# Side-chain swaps in a nanobody against a Lachnospiraceae poly(A) polymerase

Target, poly(A) polymerase from Lachnospiraceae (possibly a single domain): MKLKKNINVQAFLETVKKCDGNVYFKTIEGDQLNLKSLLSQYILVSIIENRELIRNGIIEYSMEADAPMLAQFLE

Starting nanobody, numbered sequentially: DVQLVESGGGLVQPGGSLRLSCAASGFVDGIRYFGWFRQAPGKEREFIGAIEGKSGREFYAVSVKGRFTISRDNSKNTLYLQMNSLRPEDTAVYYCAAEVEIDDSAGDSEYYWGQGTLVTVSS

A model of the two together, with the target as the first chain:
């Protein structure tokens, strides 16, 4: 699953905080960020302006019950 | 369970360089991310960069990329921040931070912060 273009990153990360499972952001360069982690959230924000890296990134979640909340941010 | 102590702050002229240290003690083997933040007066805490504990991959904020370098000495459990081409807007209290993995299957972590070291960039 990919992030939609031009999402509100703050709203996305707030939604991730409400998830019961893990939510991972993976990049083509091999990064694997668990977005439940505060430092990983800061790292994501620091790289968000690299549109190529973000555009090709993949969101994975460990708990299907979290899917409805995340769907608004995913393609 | 992890203690972080920053050092190396001080007064430096614009264009100068400074190297900060963050000594970690306690349960350091579980550090997932080890990084630097700063907070200027009247502003929110700003991420500078971090090292991922297992891979050693470095991440930098756009505002400091190319000027600041993070490194880690695992034998001393010390994180460094080399700051070059310093500008007055780099004036801030610099904090190191560590995320320690508690249970990787549940994604649980603990977060630790140092007390900070002041860097003043002024002519």
């Amino acid at each position: 699953m990919k992030l939609k273009k031009n999402i509100n990153v703050q709203a996305f990360l707030e939604t991730v905080k409400k998830c019961d499972g893990n939510v991972y952001f993976k990049t083509i360069e091999g990064d694997q960020l668990n977005l439940k982690s505060l430092l990983s959230q800061y790292i994501l924000v620091s790289i968000i302006e690299n549109r190529e890296l973000i555009r090709n990134g993949i969101i994975e979640y460990s708990m299907e019950a979290d899917a409805p909340m995340l769907a608004q941010f995913l393609e | 369970d992890v203690q972080l102590v920053e050092s190396g702050g001080g007064l430096v002229q614009p264009g100068g360089s400074l190297r900060l240290s963050c000594a970690a003690s306690g349960f350091v083997d579980g550090i997932r991310y080890f990084g630097w933040f700063r907070q200027a007066p009247g502003k929110e805490r700003e991420f500078i960069g971090a090292i991922e504990g297992k891979s050693g991959r470095e991440f930098y904020a756009v505002s400091v990329k190319g000027r600041f370098t993070i490194s880690r000495d695992n034998s001393k459990n010390t994180l460094y921040l080399q700051m070059n081409s310093l500008r007055p807007e780099d004036t801030a209290v610099y904090y190191c931070a560590a995320e320690v993995e508690i249970d990787d299957s549940a994604g649980d972590s603990e977060y630790y912060w140092g007390q900070g070291t002041l860097v003043t960039v002024s002519s």

All structures and effects described here were computed, and none was measured in an experiment.

## CDR3 and position 50 of CDR2

The first variant made the swaps E99L and A106T in CDR3 of the starting binder, which had no reliably modelled position on the target. Predicted affinity decreased. The variant could not be placed with confidence either, so no contacts explain the result.

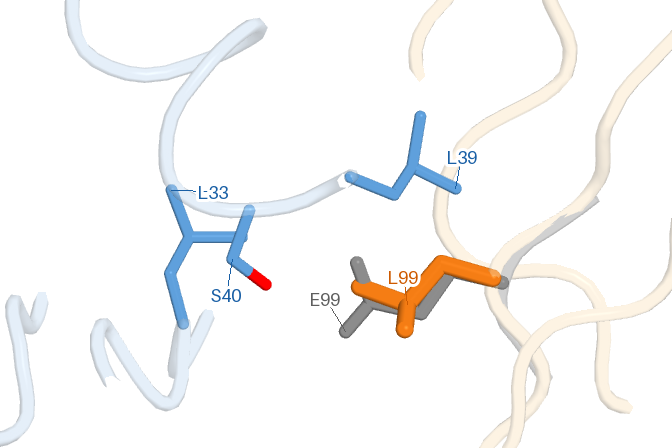
E99L near target Leu33, Leu39 and Ser40, with the old binder laid onto the new pose (old side chain gray, new orange, target residues blue). Dashes in these pictures mark polar contacts in a single prediction; the text counts only contacts that most of the models share.

E99T and Y111D were next applied to the starting design, where neither residue had assignable contacts. This variant was far more likely to bind, by the model, and became the incumbent, the design on which later swaps were made. Both new side chains hydrogen-bonded to target Ser37, and Asp111 also bonded to the backbone of target Leu38. Short polar groups probably suited this loop and the adjoining helix, although neither swap was tested alone.

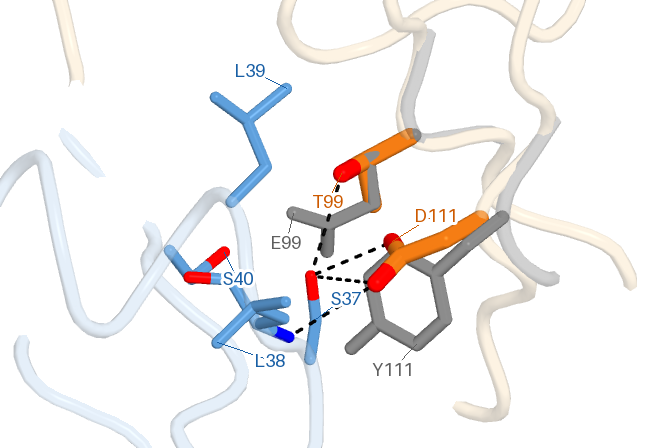
Y111D and E99T beside target Ser37 to Ser40, with the old binder laid onto the new pose.

A50W and A106I enlarged two alanines, the first resting against target Ile43 and the second grazing target Asn22 and Tyr24. Predicted binding was weaker. Trp50 kept the Ile43 contact and bonded to target Ser46, while Ile106 lay against Tyr24. Binder Tyr33, however, lost target Gln32 and Leu39, suggesting that the added bulk shifted neighbouring contacts.

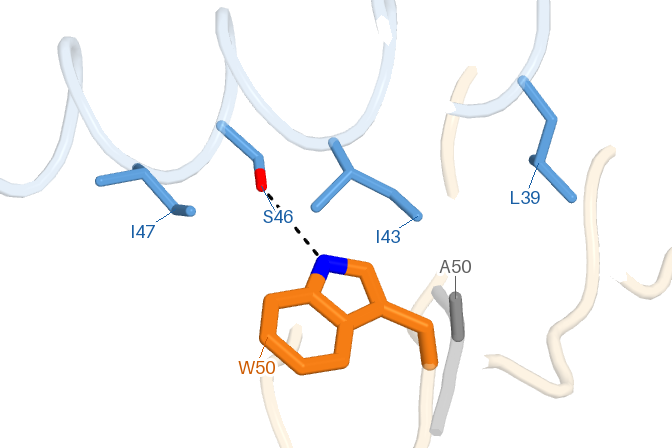
A50W among target Leu39, Ile43, Ser46 and Ile47.

G107R and D111I replaced a glycine whose backbone bonded to target Tyr24 and the aspartate that held target Ser37 and Leu38. Predicted affinity fell sharply, and no dependable complex emerged. Isoleucine cannot reproduce the aspartate's hydrogen bonds, and arginine may also have constrained the loop.

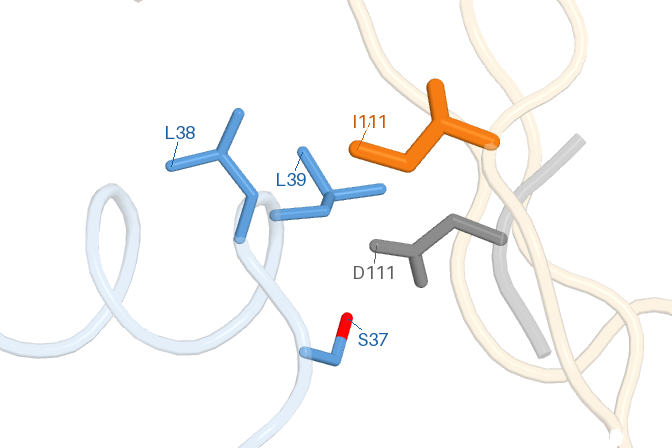
D111I next to target Ser37, Leu38 and Leu39.

## The target's acidic patch and Ser37 loop

In CDR2, R57H removed salt bridges to target Asp31 and Glu52, and F59E replaced a ring lying on target Ile43 and Ile47. The pair was predicted to be harmful. His57 touched target Glu29 and hydrogen-bonded to Asp31, while Glu59 kept Ile47 and bonded to target Asn50. These contacts probably did not compensate for the lost charge pairing and hydrophobic cover.

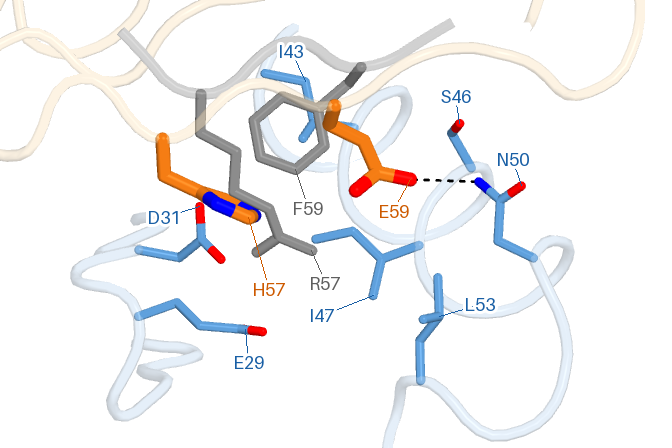
F59E and R57H with target Glu29, Asp31, Ile43, Ile47 and Asn50.

A98M lengthened a residue in marginal contact with target Leu39, and D111L replaced the carboxylate at target Ser37 and Leu38. Predicted binding was much weaker, with no reliable placement. As with isoleucine, the loss of polar bonds at binder position 111 was a plausible cause, though Met98 may have contributed.

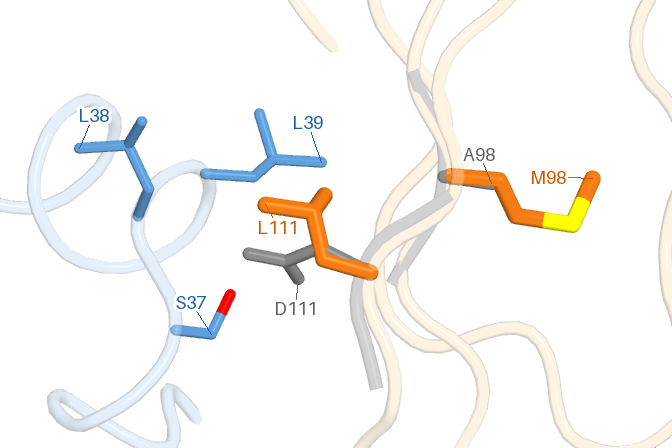
D111L and A98M near target Ser37 to Leu39, with the variant laid onto the earlier pose.

R57H was then paired with D111Y, altering both the salt bridges to target Asp31 and Glu52 and the bonds around target Ser37. Predicted affinity was lower. His57 bonded to Asp31 and touched target Leu53, Tyr111 merely leaned on target Leu38, and binder Thr99 lost its Ser37 bond. Both polar sites thus appeared less well satisfied.

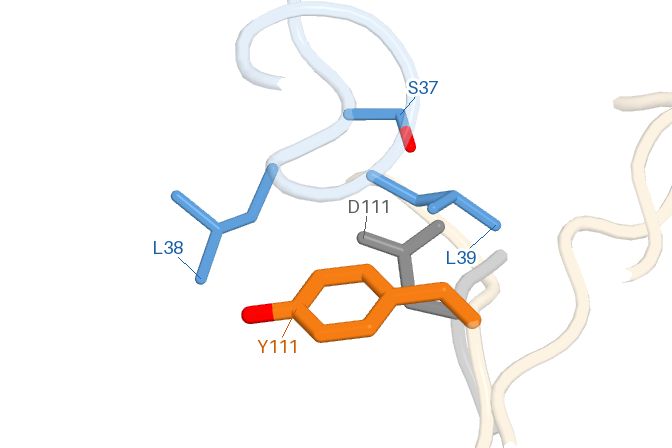
D111Y beside target Ser37, Leu38 and Leu39.

## CDR1 and CDR2

The next variant combined Y33W with F59R. Binder Tyr33 had bonded to the backbone of target Gln32 and touched target Leu33, Leu39 and Ile43, while Phe59 covered target Ile43 and Ile47. By the model, this variant was less likely to bind. Trp33 kept the backbone bond, and Arg59 formed salt bridges with target Glu29 and Asp31. Losses elsewhere, including the bridge from binder Arg57 to target Glu52, may have outweighed these gains.

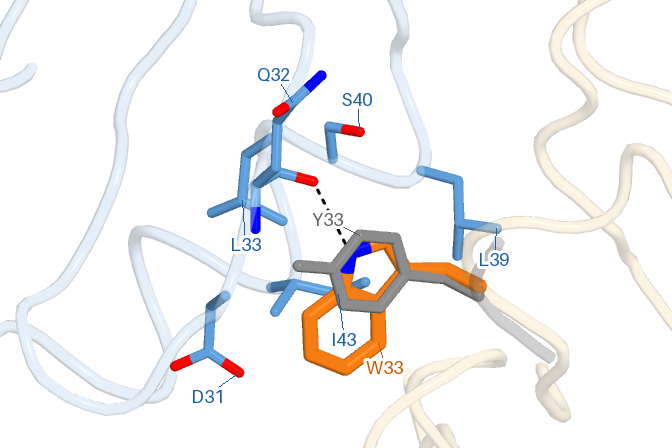
Y33W among target Asp31, Gln32, Leu33 and Ile43.

E52R, R57F and T99V changed, respectively, a residue skimming target Gly30, the arginine bridging target Asp31 and Glu52, and a hydrogen-bond partner of target Ser37. Predicted affinity decreased. Arg52 paired with target Glu29 and Asp31, but Phe57 and Val99 offered only packing, against target Leu53 and Leu39. The new salt bridges apparently could not offset the polar contacts given up.

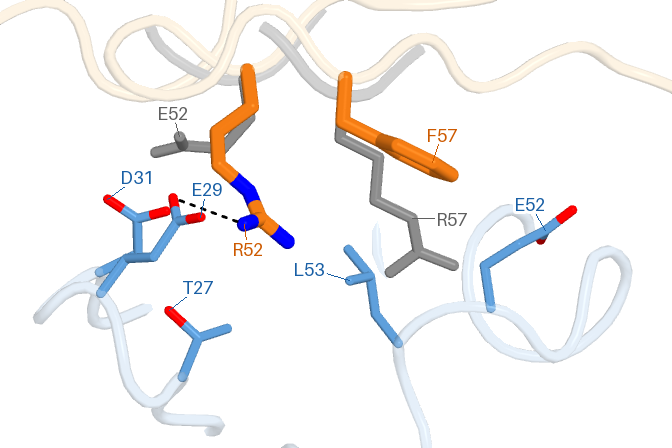
R57F and E52R with target Glu29, Asp31, Glu52 and Leu53, with the old binder laid onto the new pose.

R32K and R57L replaced two arginines, one bonded to the backbone of target Gly30 and the other paired with target Asp31 and Glu52. Together they were predicted to be very harmful, and the binder could no longer be placed confidently. A leucine facing acidic residues was the likelier cause, since lysine preserved the charge at position 32.

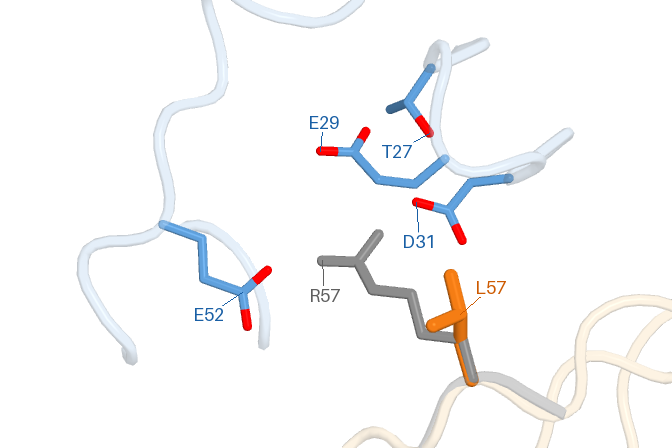
R57L near target Glu29, Asp31 and Glu52, with the variant laid onto the earlier pose.

A50L, S55I and F59L all lay in CDR2, where Ala50 touched target Ile43, Ser55 brushed target Glu29, and Phe59 covered target Ile43 and Ile47. Predicted affinity was far lower. No trustworthy structure was available to explain this, although the aliphatic replacements may have fitted the surface poorly.

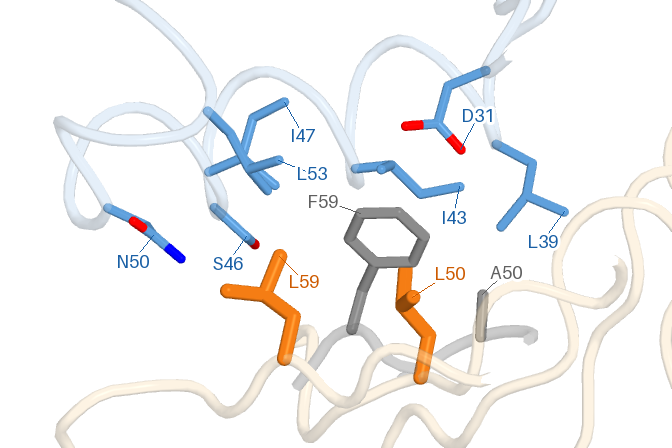
F59L and A50L facing target Ile43, Ser46 and Ile47.

F34S, E52R and S109V spanned all three binder loops. Phe34 had no consistent target contact, Glu52 only just reached target Gly30, and Ser109 hydrogen-bonded to target Asn34. Predicted binding was stronger, and the variant became the incumbent. Arg52 formed a salt bridge with target Asp31 and bonded to the backbone of target Glu29 and Gly30. Val109 rested on target Asn34, Lys36 and Ser37, while Ser34 grazed target Leu39. Reversing a negative charge beside the acidic patch, this time with binder Arg57 and Thr99 retained, plausibly helped, but the three effects were not separated.

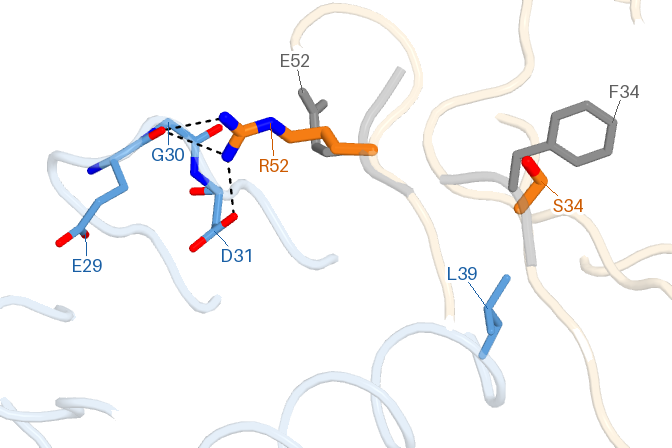
E52R and F34S with target Glu29, Gly30, Asp31 and Leu39.

## CDR3 along the target's strands and loops

On this incumbent, G30R changed a residue without a steady target partner, and A106T changed one in faint contact with target Asn22. Predicted affinity increased, and both swaps were carried forward. Arg30 still made no lasting contact. The Thr106 backbone and binder Asp108 bonded to Asn22, and the backbone of binder Gly107 bonded to target Asn34. CDR3 may have seated better, though A106T had not rescued the starting design when paired with E99L.

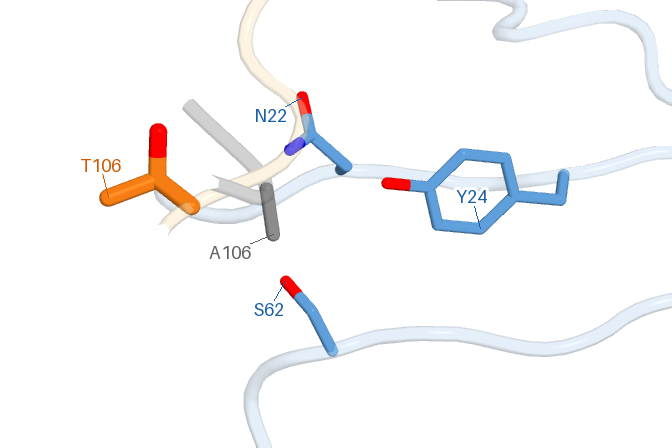
A106T near target Asn22, Tyr24 and Ser62.

A50V, T99V and G107N were made at residues contacting target Ile43, Ser37 and Asn34, respectively. The result was much less likely to bind, by the model. Val50 stayed on Ile43, Val99 traded the Ser37 bond for contact with target Leu39, and Asn107 met target Gln32. Binder Arg52 also lost its bonds to the target backbone, despite gaining a salt bridge to target Glu29, so missing hydrogen bonds were a likely factor.

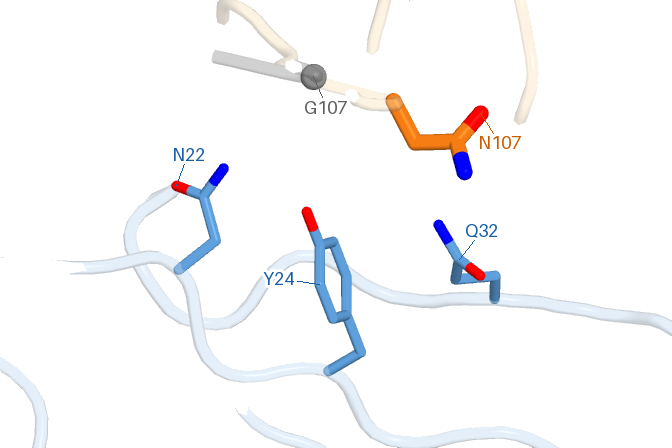
G107N beside target Asn22, Tyr24 and Gln32.

Of the residues changed by E58T, T99I and E101L, only Thr99 consistently touched the target, at Ser37. A large decrease in predicted affinity followed. Ile99 lay against target Leu39 and Ser40, while Thr58 and Leu101 found no stable partner. The missing hydroxyl again offered an explanation, although indirect effects of the other swaps could not be excluded.

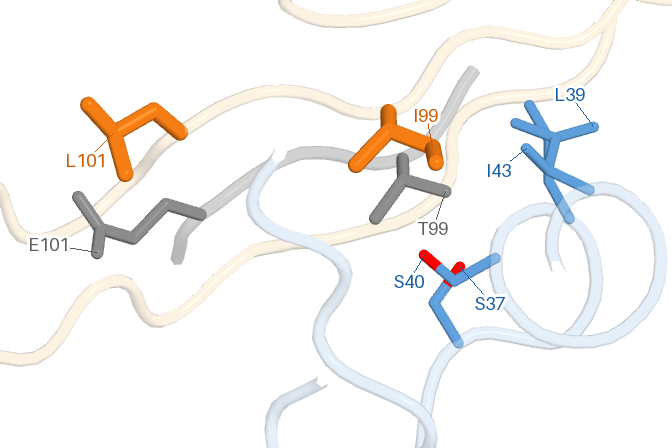
T99I and E101L with target Ser37, Leu39, Ser40 and Ile43.

T99V, D104E and V109Q replaced the threonine bonded to target Ser37, an aspartate with no regular contact, and the valine on target Asn34 and Ser37. Predicted binding was far weaker. Val99 touched target Ser37 and Leu39 without a hydrogen bond, Gln109 kept only Asn34, and Glu104 remained unengaged. Because valine nearly matches threonine in shape, the result was consistent with a need for the hydroxyl, though the swap at 109 may have added to the cost.

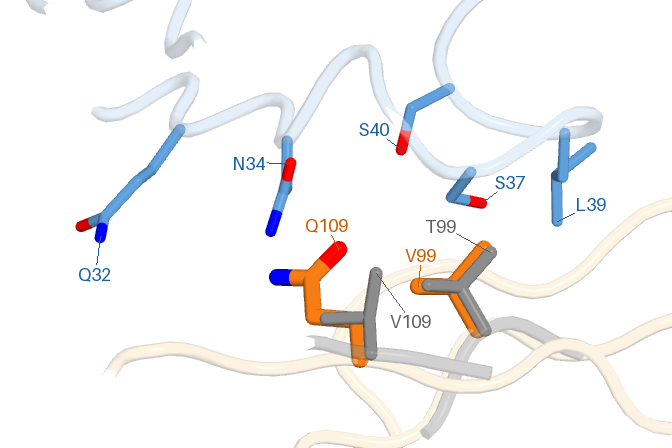
T99V and V109Q near target Asn34, Ser37 and Leu39.

## The complete interface

The best design carried G30R, F34S, E52R, E99T, A106T, S109V and Y111D. Its predicted affinity was far higher than that of the starting nanobody, and its interface was modelled with moderate confidence.

Final sequence: DVQLVESGGGLVQPGGSLRLSCAASGFVDRIRYSGWFRQAPGKEREFIGAIRGKSGREFYAVSVKGRFTISRDNSKNTLYLQMNSLRPEDTAVYYCAATVEIDDSTGDVEDYWGQGTLVTVSS

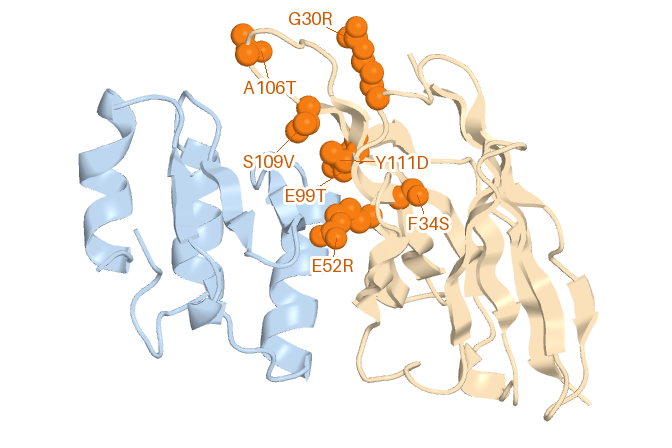
The final complex, with the target in pale blue, the binder in pale orange and side chains that differ from the start as orange spheres.

The predictions favored short hydrogen-bonding side chains, binder Thr99 and Asp111, at target Ser37 and the adjacent backbone. Opposite the acidic patch of target Glu29, Asp31 and Glu52, they favored arginines at binder positions 52 and 57. The hydrophobic helical face of target Leu39, Tyr42, Ile43 and Ile47 was covered by the binder's aromatic Tyr33, Phe37, Phe47 and Phe59, with a small alanine at 50. Binder Val109 and hydrogen bonds from residues 106 to 108 extended the interface across target Asn34 and Asn22.

The predictions argued against hydrophobic replacements at binder positions 99 and 111, giving up Arg57 or Phe59, and enlarging Ala50 or Gly107. Every variant carried several swaps, so each of these preferences remained an inference from combined changes.